Mutating a minibinder against a plant mitochondrial glycoprotein family protein

The target is a mitochondrial glycoprotein family protein from Mesangiospermae, possibly a single domain of it: MRKATVDGHILRVLRNEIQYESEYAPPKEPVKEYKSFTKLYTVEDCPGEQWIKLNSFDDDESIKIEATMFDGATENIKKNGEEEMELHISLIVDVKKKDDSSTLQFVCSAWPDRLEVQKVYCIGSNEMHNLPYMGPDFNGDVRGDLRDSVYGFLEDRGIDEDLAAFLHEYITNKDRAELIRWMNKVKSFVET

The starting binder, which is the first template: SSPVRWARVKLWKMGLADPENQELIDEFFKVAERLESLSEIFRIVDVVRELGSPEEITEYLKSL

Folding the sequences together gives this model.
Amino acid sequence: MRKATVDGHILRVLRNEIQYESEYAPPKEPVKEYKSFTKLYTVEDCPGEQWIKLNSFDDDESIKIEATMFDGATENIKKNGEEEMELHISLIVDVKKKDDSSTLQFVCSAWPDRLEVQKVYCIGSNEMHNLPYMGPDFNGDVRGDLRDSVYGFLEDRGIDEDLAAFLHEYITNKDRAELIRWMNKVKSFVET
Amino acid sequence: SSPVRWARVKLWKMGLADPENQELIDEFFKVAERLESLSEIFRIVDVVRELGSPEEITEYLKSL
Repeated sequence: MRKATVDGHILRVLRNEIQYESEYAPPKEPVKEYKSFTKLYTVEDCPGEQWIKLNSFDDDESIKIEATMFDGATENIKKNGEEEMELHISLIVDVKKKDDSSTLQFVCSAWPDRLEVQKVYCIGSNEMHNLPYMGPDFNGDVRGDLRDSVYGFLEDRGIDEDLAAFLHEYITNKDRAELIRWMNKVKSFVET
Repeated sequence: SSPVRWARVKLWKMGLADPENQELIDEFFKVAERLESLSEIFRIVDVVRELGSPEEITEYLKSL
């Protein structure tokens, strides 16, 4: 088998796959904004990157959300008792009040149908450099009114199960778009 | 910076955010501070997960 023949085969495969993804199931045009009842977020998406950002700026506070592409699959127990592997999106949420040097930072998981808080902690200028106290284990040690209040705080800012569903839909679409971009890059390399 | 923010979260998730690992932690943040993209920190985390000891991780991080 000659090398040029092998290169011709990969180009044919790539051409067919690119055509299929672009014509029969094309990625949708990505939305530029996410609007909740209380906040408008602009979506920052850079082609080729493994994350997206959502930003909201108003008179009282700024909110920055950084969400990764799918961060793996893990077991989830449905309410009917069945086990299911679900894709996971990791988030870091920063809430900063106007004229305040402190940032309240949340580490969250977005599942297809819910948003889960994993950590909540405050970052100040003098505590900031590397590894502040990251608070108690939110799922084990935070209960009752405090737990409800933290989820309510996020919900009031549009960070809830609706955002989680939006992120899964957006990132599913971005993954398809990035696949096409990747195939075009590999094809271009082989052609030259 | 985004690579530093995610380095903190990944150290916590990997169970490495412990005072006994201070040298490892310091080296990880030194690397993260030099990175321009989040993709680079994720690639480093993938390697770190495959190493068996804090000493091996520290040596890897120093080599970067």

All structures and effects below are predicted by computation, and none has been measured.

Candidate 1 is R8W+F42M. On the binder, Arg8 hydrogen-bonds to the backbone of target Asn130 and lies against Leu131, Pro132 and Met134, while Phe42 touches target Thr68. Predicted affinity falls. Trp8 keeps Leu131 and Met134 but loses the hydrogen bond and Pro132, and Met42 finds no lasting partner. Either change could be responsible.

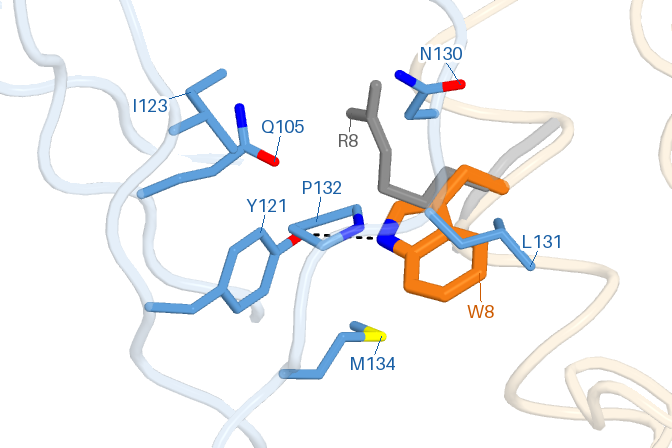
R8W near target Asn130, Leu131, Pro132 and Met134, with the old side chain gray, the new one orange and target residues blue. In every panel, a dashed line is a polar contact in that particular model; the discussion ignores those that don't recur across predictions.

Candidate 2 is L38V, in the binder's third helix, where Leu38 rests on target Trp51. This gives a predicted gain and becomes the template. Val38 still meets Trp51, and its neighbors now engage a target loop: Ser37 hydrogen-bonds to Glu49, and Ser39 to the Gln50 backbone. The shorter side chain probably lets this end of the helix settle closer.

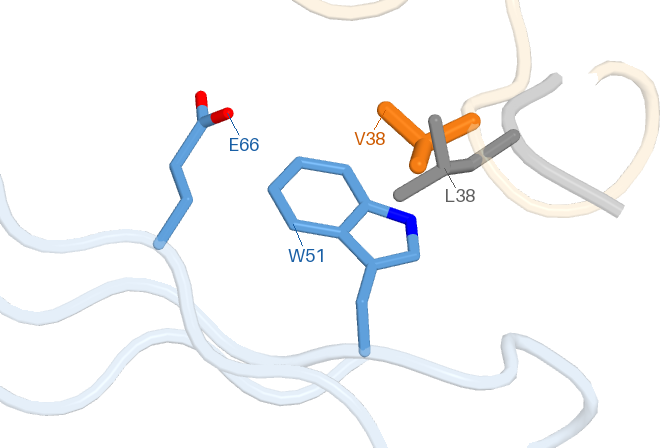
L38V beside target Trp51 and Glu66.

Candidate 3 is S2R+A17L. Binder Ser2 hydrogen-bonds to target Glu66, and Ala17, in a loop, touches target Leu131. The result is a predicted loss. Leu17 keeps its contact, and Arg2 reaches Trp51 and forms a salt bridge with Glu66. However, Arg2 sits near the target's positive Lys53 and Lys64, and binder Arg8 loses its bond to Asn130. Charge repulsion may outweigh the new bridge.

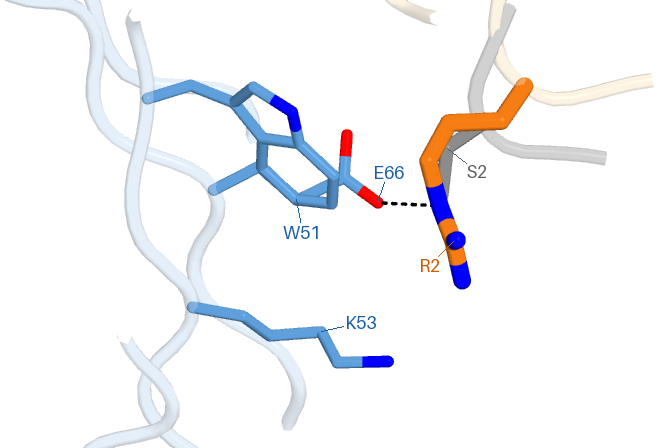
S2R with target Trp51, Lys53 and Glu66.

Candidate 4 is R5K+K10F, both in the first helix. Arg5 forms salt bridges with target Glu66 and Asp94 and touches Ile92, close to the like-charged Lys64. Lys10 pairs with target Asp71. Predicted affinity rises, and both mutations enter the template. Lys5 keeps its bridges and Ile92, adds Gln105 and no longer crowds Lys64. Phe10 has no stable target contact, and binder Lys13 loses its hydrogen bond to Ser90. A better fit at position 5 is plausible, but the two effects cannot be separated.

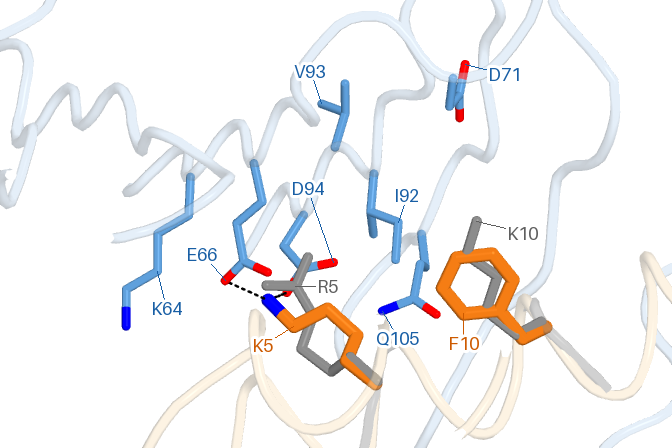
R5K and K10F with target Lys64, Glu66, Asp71, Asp94 and Gln105.

Candidate 5 is K5R+V38L, restoring two starting residues. Lys5 bridges target Glu66 and Asp94, and Val38 touches target Trp51. Predicted affinity drops. Arg5 retains the bridges but gives up Gln105 and approaches Lys64 again. Leu38 stays on Trp51, while binder Phe42 comes off it. Both reversions may contribute.

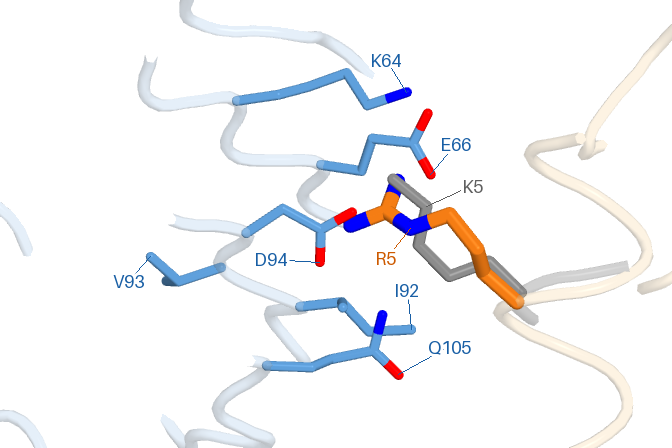
K5R among target Lys64, Glu66, Asp94 and Gln105.

Candidate 6 is K5I+R8K. Lys5 holds the same acidic pair, and Arg8 hydrogen-bonds to the target backbone at Met128 and Asn130. A predicted loss follows. Ile5 touches only Ile92, while Lys8 trades the backbone bonds for one to Gln105 and lies against Tyr121 and Leu131. Removing the charge that complements Glu66 and Asp94 is a likely cost, though the shift at position 8 may also matter.

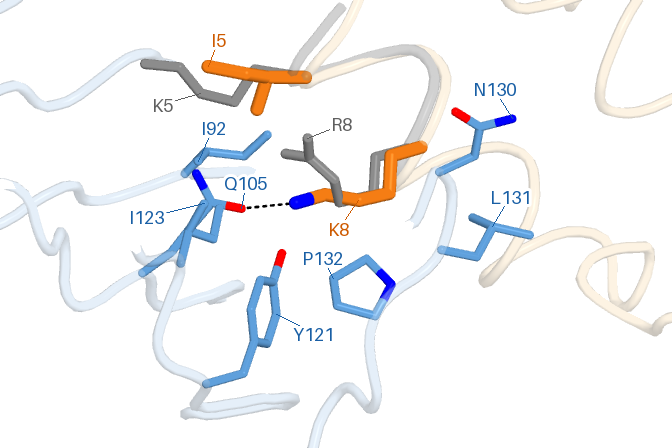
K5I and R8K with target Ile92, Gln105, Tyr121 and Asn130.

Candidate 7 is F42I+R49K, both in the third helix. Phe42 contacts target Gln50, Trp51 and Thr68, whereas Arg49 has no regular partner on the target. The pair brings a predicted gain and is carried forward. Ile42 touches only Gln50, Lys49 stays unengaged, and binder Phe29 regains a contact with Asn130. These contacts do not readily explain the improvement.

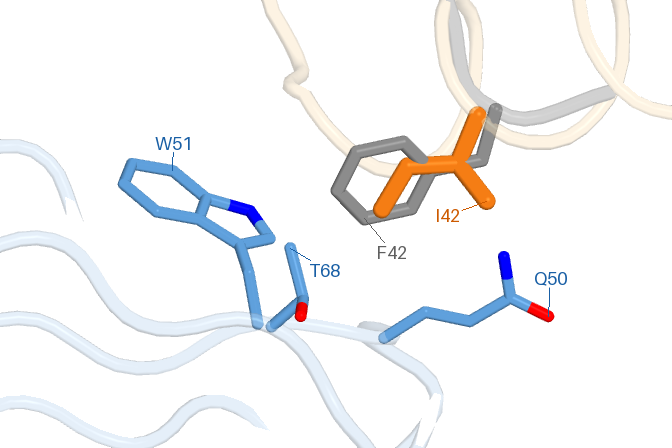
F42I near target Gln50, Trp51 and Thr68.

Candidate 8 is K13L. Binder Lys13 only grazes target His88 and Ser90. Predicted affinity falls, and Leu13 makes no persistent contact. A polar side chain may suit this polar edge better, but so little contact is lost that the cause is uncertain.

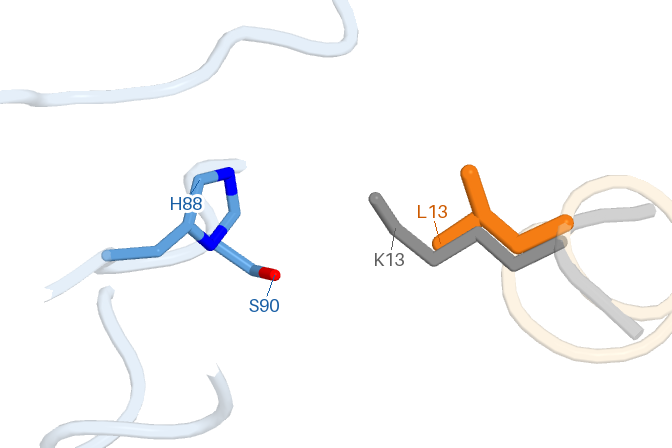
K13L opposite target His88 and Ser90.

Candidate 9 is V38L alone, replacing the valine that sits on target Trp51. It produces a predicted loss, although Leu38 also touches Trp51. Together with candidate 2, this suggests that the site prefers the more compact hydrophobic side chain.

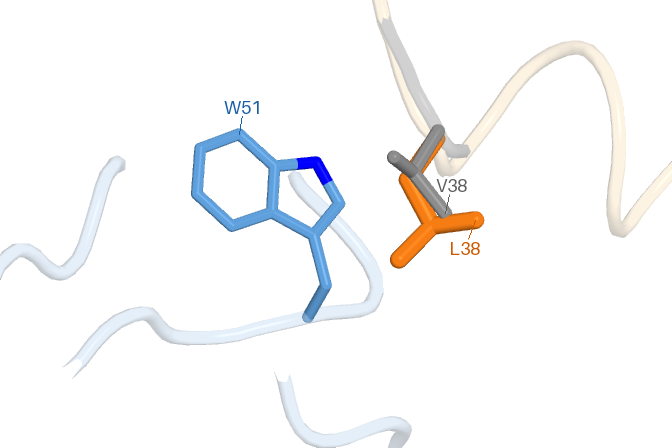
V38L next to target Trp51.

Candidate 10 is V9H+S39P. Val9 lies on target Ile92 and Val107, and Ser39 hydrogen-bonds to target Glu49 and the Gln50 backbone. Predicted affinity falls sharply. His9 keeps the same neighbors but places a polar ring on a hydrophobic patch. Pro39 touches Gln50 and Trp51 yet cannot donate hydrogen bonds. Binder Ser37 also loses Glu49, and Ile42 loses Gln50. Either mutation could be costly.

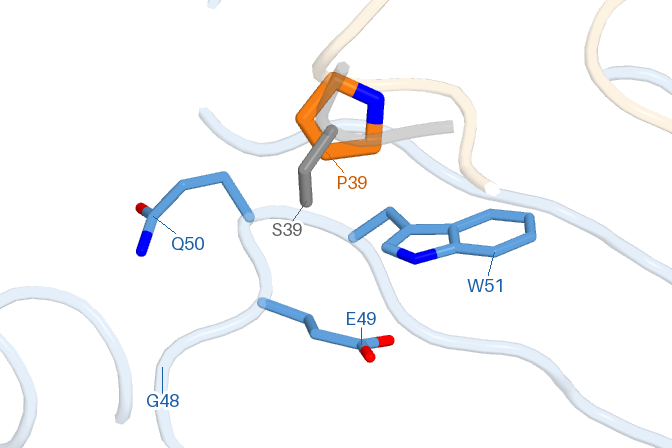
S39P beside target Glu49, Gln50 and Trp51.

Candidate 11 is R8Y+W12N. Arg8 bonds to the backbone of target Asn130, and Trp12 covers target Gln118, Lys119 and Met134. The outcome is a predicted loss. Tyr8 bonds to the Pro132 backbone instead, and Asn12 reaches only Met134. Giving up the broad aromatic surface at position 12 may account for part of this.

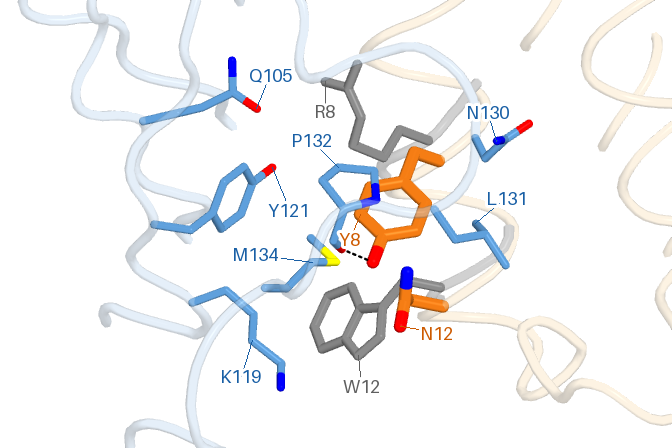
R8Y and W12N with target Lys119, Asn130, Pro132 and Met134.

Candidate 12 is A17L alone, enlarging the alanine that touches target Leu131. Predicted affinity is essentially unchanged, and the template stays. Leu17 meets Leu131 while binder Arg8 loses contact with it, perhaps an even trade. This points to S2R as the likelier problem in candidate 3, although the template differed then.

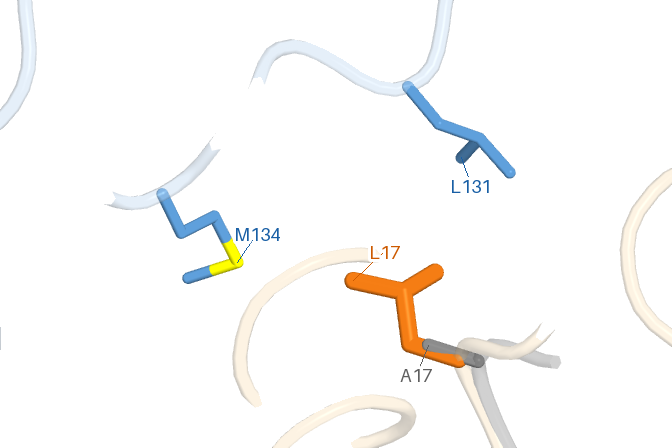
A17L near target Leu131 and Met134.

Candidate 13 is S2L+S39A. Ser2 hydrogen-bonds to target Glu66, and Ser39 to target Glu49 and Gln50. The predicted loss is large. Leu2 lies against Trp51 and Glu66 without a hydrogen bond, and Ala39 no longer holds the target. As in candidate 10, binder Ser37 and Ile42 lose their partners too, suggesting that Ser39 anchors this region.

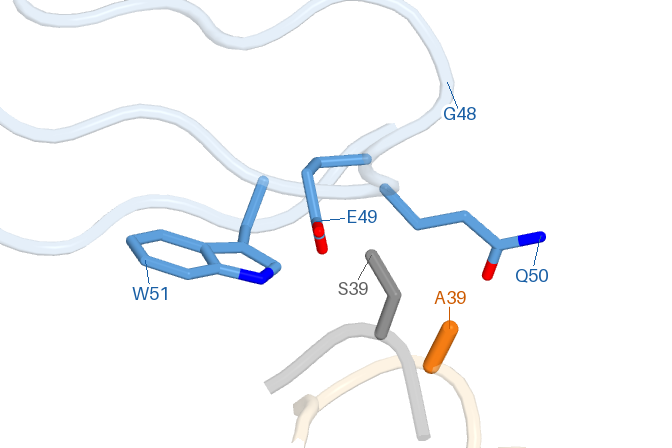
S39A facing target Gly48, Glu49, Gln50 and Trp51.

Candidate 14 is W12F, at the residue covering target Gln118, Lys119 and Met134. There is no clear change in predicted affinity, so Trp12 remains. Phe12 keeps Lys119 and Met134 but misses Gln118. A smaller aromatic ring appears sufficient here.

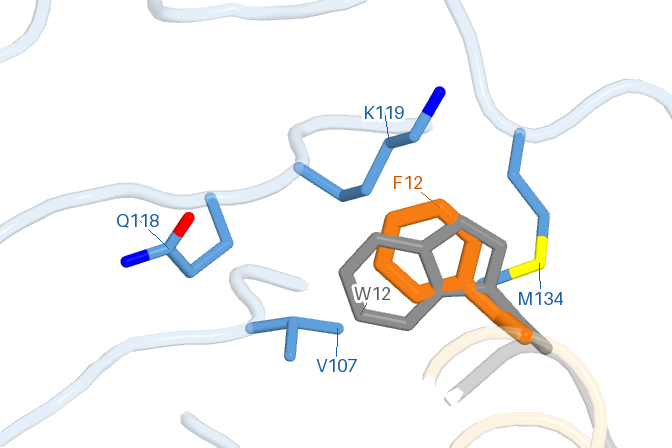
W12F with target Val107, Gln118, Lys119 and Met134.

Candidate 15 is S2N+R8W, replacing the residues that hydrogen-bond to target Glu66 and Asn130. Predicted affinity declines. Asn2 only brushes Glu66, and Trp8 lies on Leu131 and Met134 without the backbone bond. Binder Ala17 and Ile25 also lose Leu131, and Phe29 loses Asn130, so the bulky ring may displace this target loop.

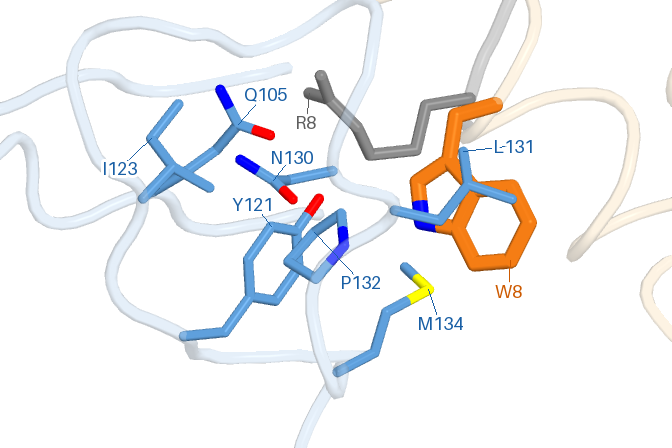
R8W by target Asn130, Leu131, Pro132 and Met134.

Candidate 16 is S2A+I42N. Ser2 bonds to target Glu66, and Ile42 rests against target Gln50. A large predicted loss results. Ala2 has no hydroxyl to offer Glu66, and Asn42 makes only glancing contact with Gln50. The missing hydrogen bond, the reduced hydrophobic packing or both could explain it.

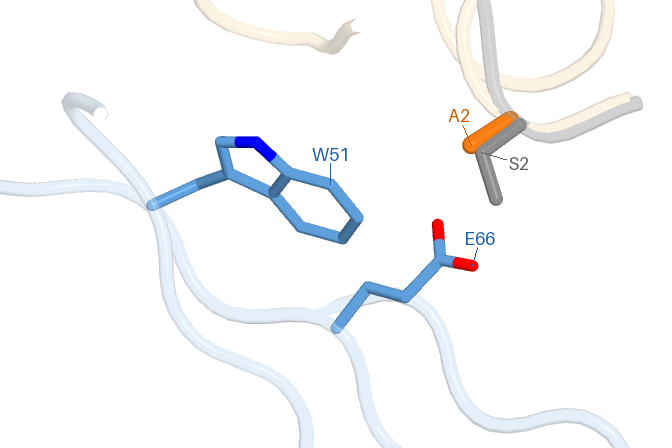
S2A near target Trp51 and Glu66.

Candidate 17 is K5R+R8Y. Lys5 bridges target Glu66 and Asp94 and touches Gln105, while Arg8 bonds to the Asn130 backbone. Predicted affinity goes down. Arg5 again leaves Gln105 and nears Lys64, and Tyr8 bonds to the Pro132 backbone as binder Ala17 and Phe29 lose their hold on that loop. Both mutations have appeared in earlier predicted losses, but neither alone.

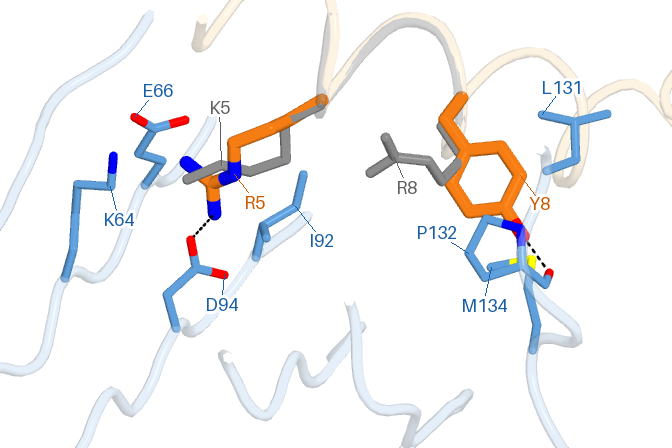
K5R and R8Y with target Lys64, Glu66, Asp94, Leu131 and Pro132.

Candidate 18 is S37A+S39K. Both serines hydrogen-bond to target Glu49, and Ser39 also bonds to the Gln50 backbone. Predicted affinity falls steeply. Ala37 hardly reaches Glu49, and Lys39 touches Gln50 without forming a salt bridge to Glu49. The loop seems to need short, well-placed hydrogen-bond donors more than an opposite charge.

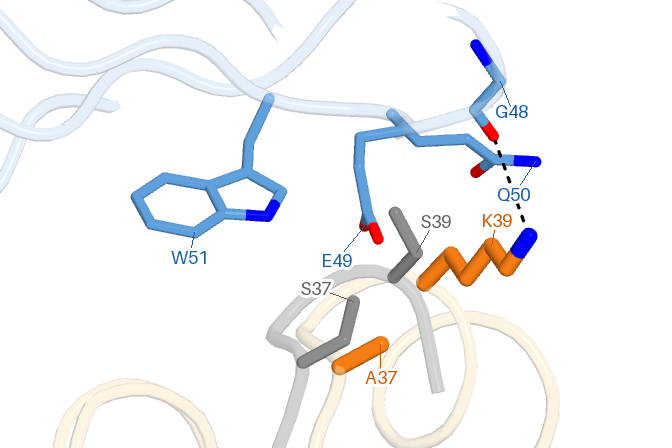
S37A and S39K along target Gly48, Glu49, Gln50 and Trp51.

The best design is candidate 7, which carries R5K+K10F+L38V+F42I+R49K. It shows a large predicted gain over the start, and its interface is modelled with confidence.

Final sequence: SSPVKWARVFLWKMGLADPENQELIDEFFKVAERLESVSEIIRIVDVVKELGSPEEITEYLKSL

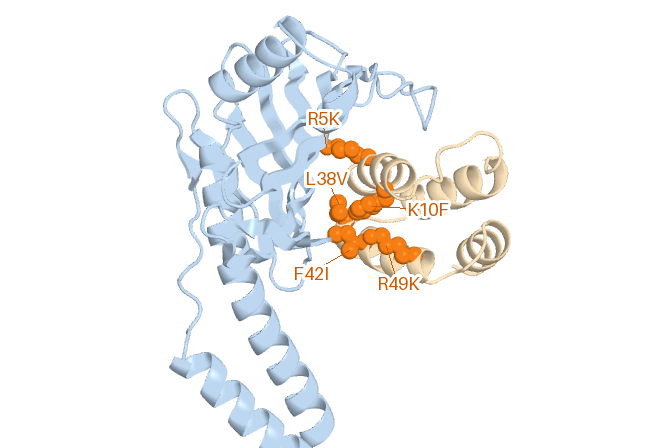
The final complex, with the target pale blue, the binder pale orange and side chains that differ from the start as orange spheres.

The predictions favor a first helix that matches both the charged and the hydrophobic parts of the target's strands. Binder Ser2 and the never-mutated Trp6 hydrogen-bond to Glu66, and Lys5 bridges Glu66 and Asp94. Trp6 and Val9 cover the patch around Ile92, and position 12 accepts either tryptophan or phenylalanine against Lys119 and Met134. At the target's Asn130 to Pro132 loop, the favored arrangement is Arg8 bonding to the backbone, with binder Ala17, Ile25 and Phe29 around Leu131.

Around the third helix, the predictions favor small side chains: Val38 on target Trp51, and Ser37 and Ser39 bonding to the Glu49 and Gln50 loop, with Ile42 alongside. They disfavor leucine at 38 or 13, arginine near target Lys53 and Lys64, and replacing Ser2, Arg8 or Ser39. Every candidate that changes Ser39 shows a large predicted loss. The preferences at positions 2, 5, 8, 9, 37, 39 and 42 rest on paired mutations, so they are less certain than the one for Val38.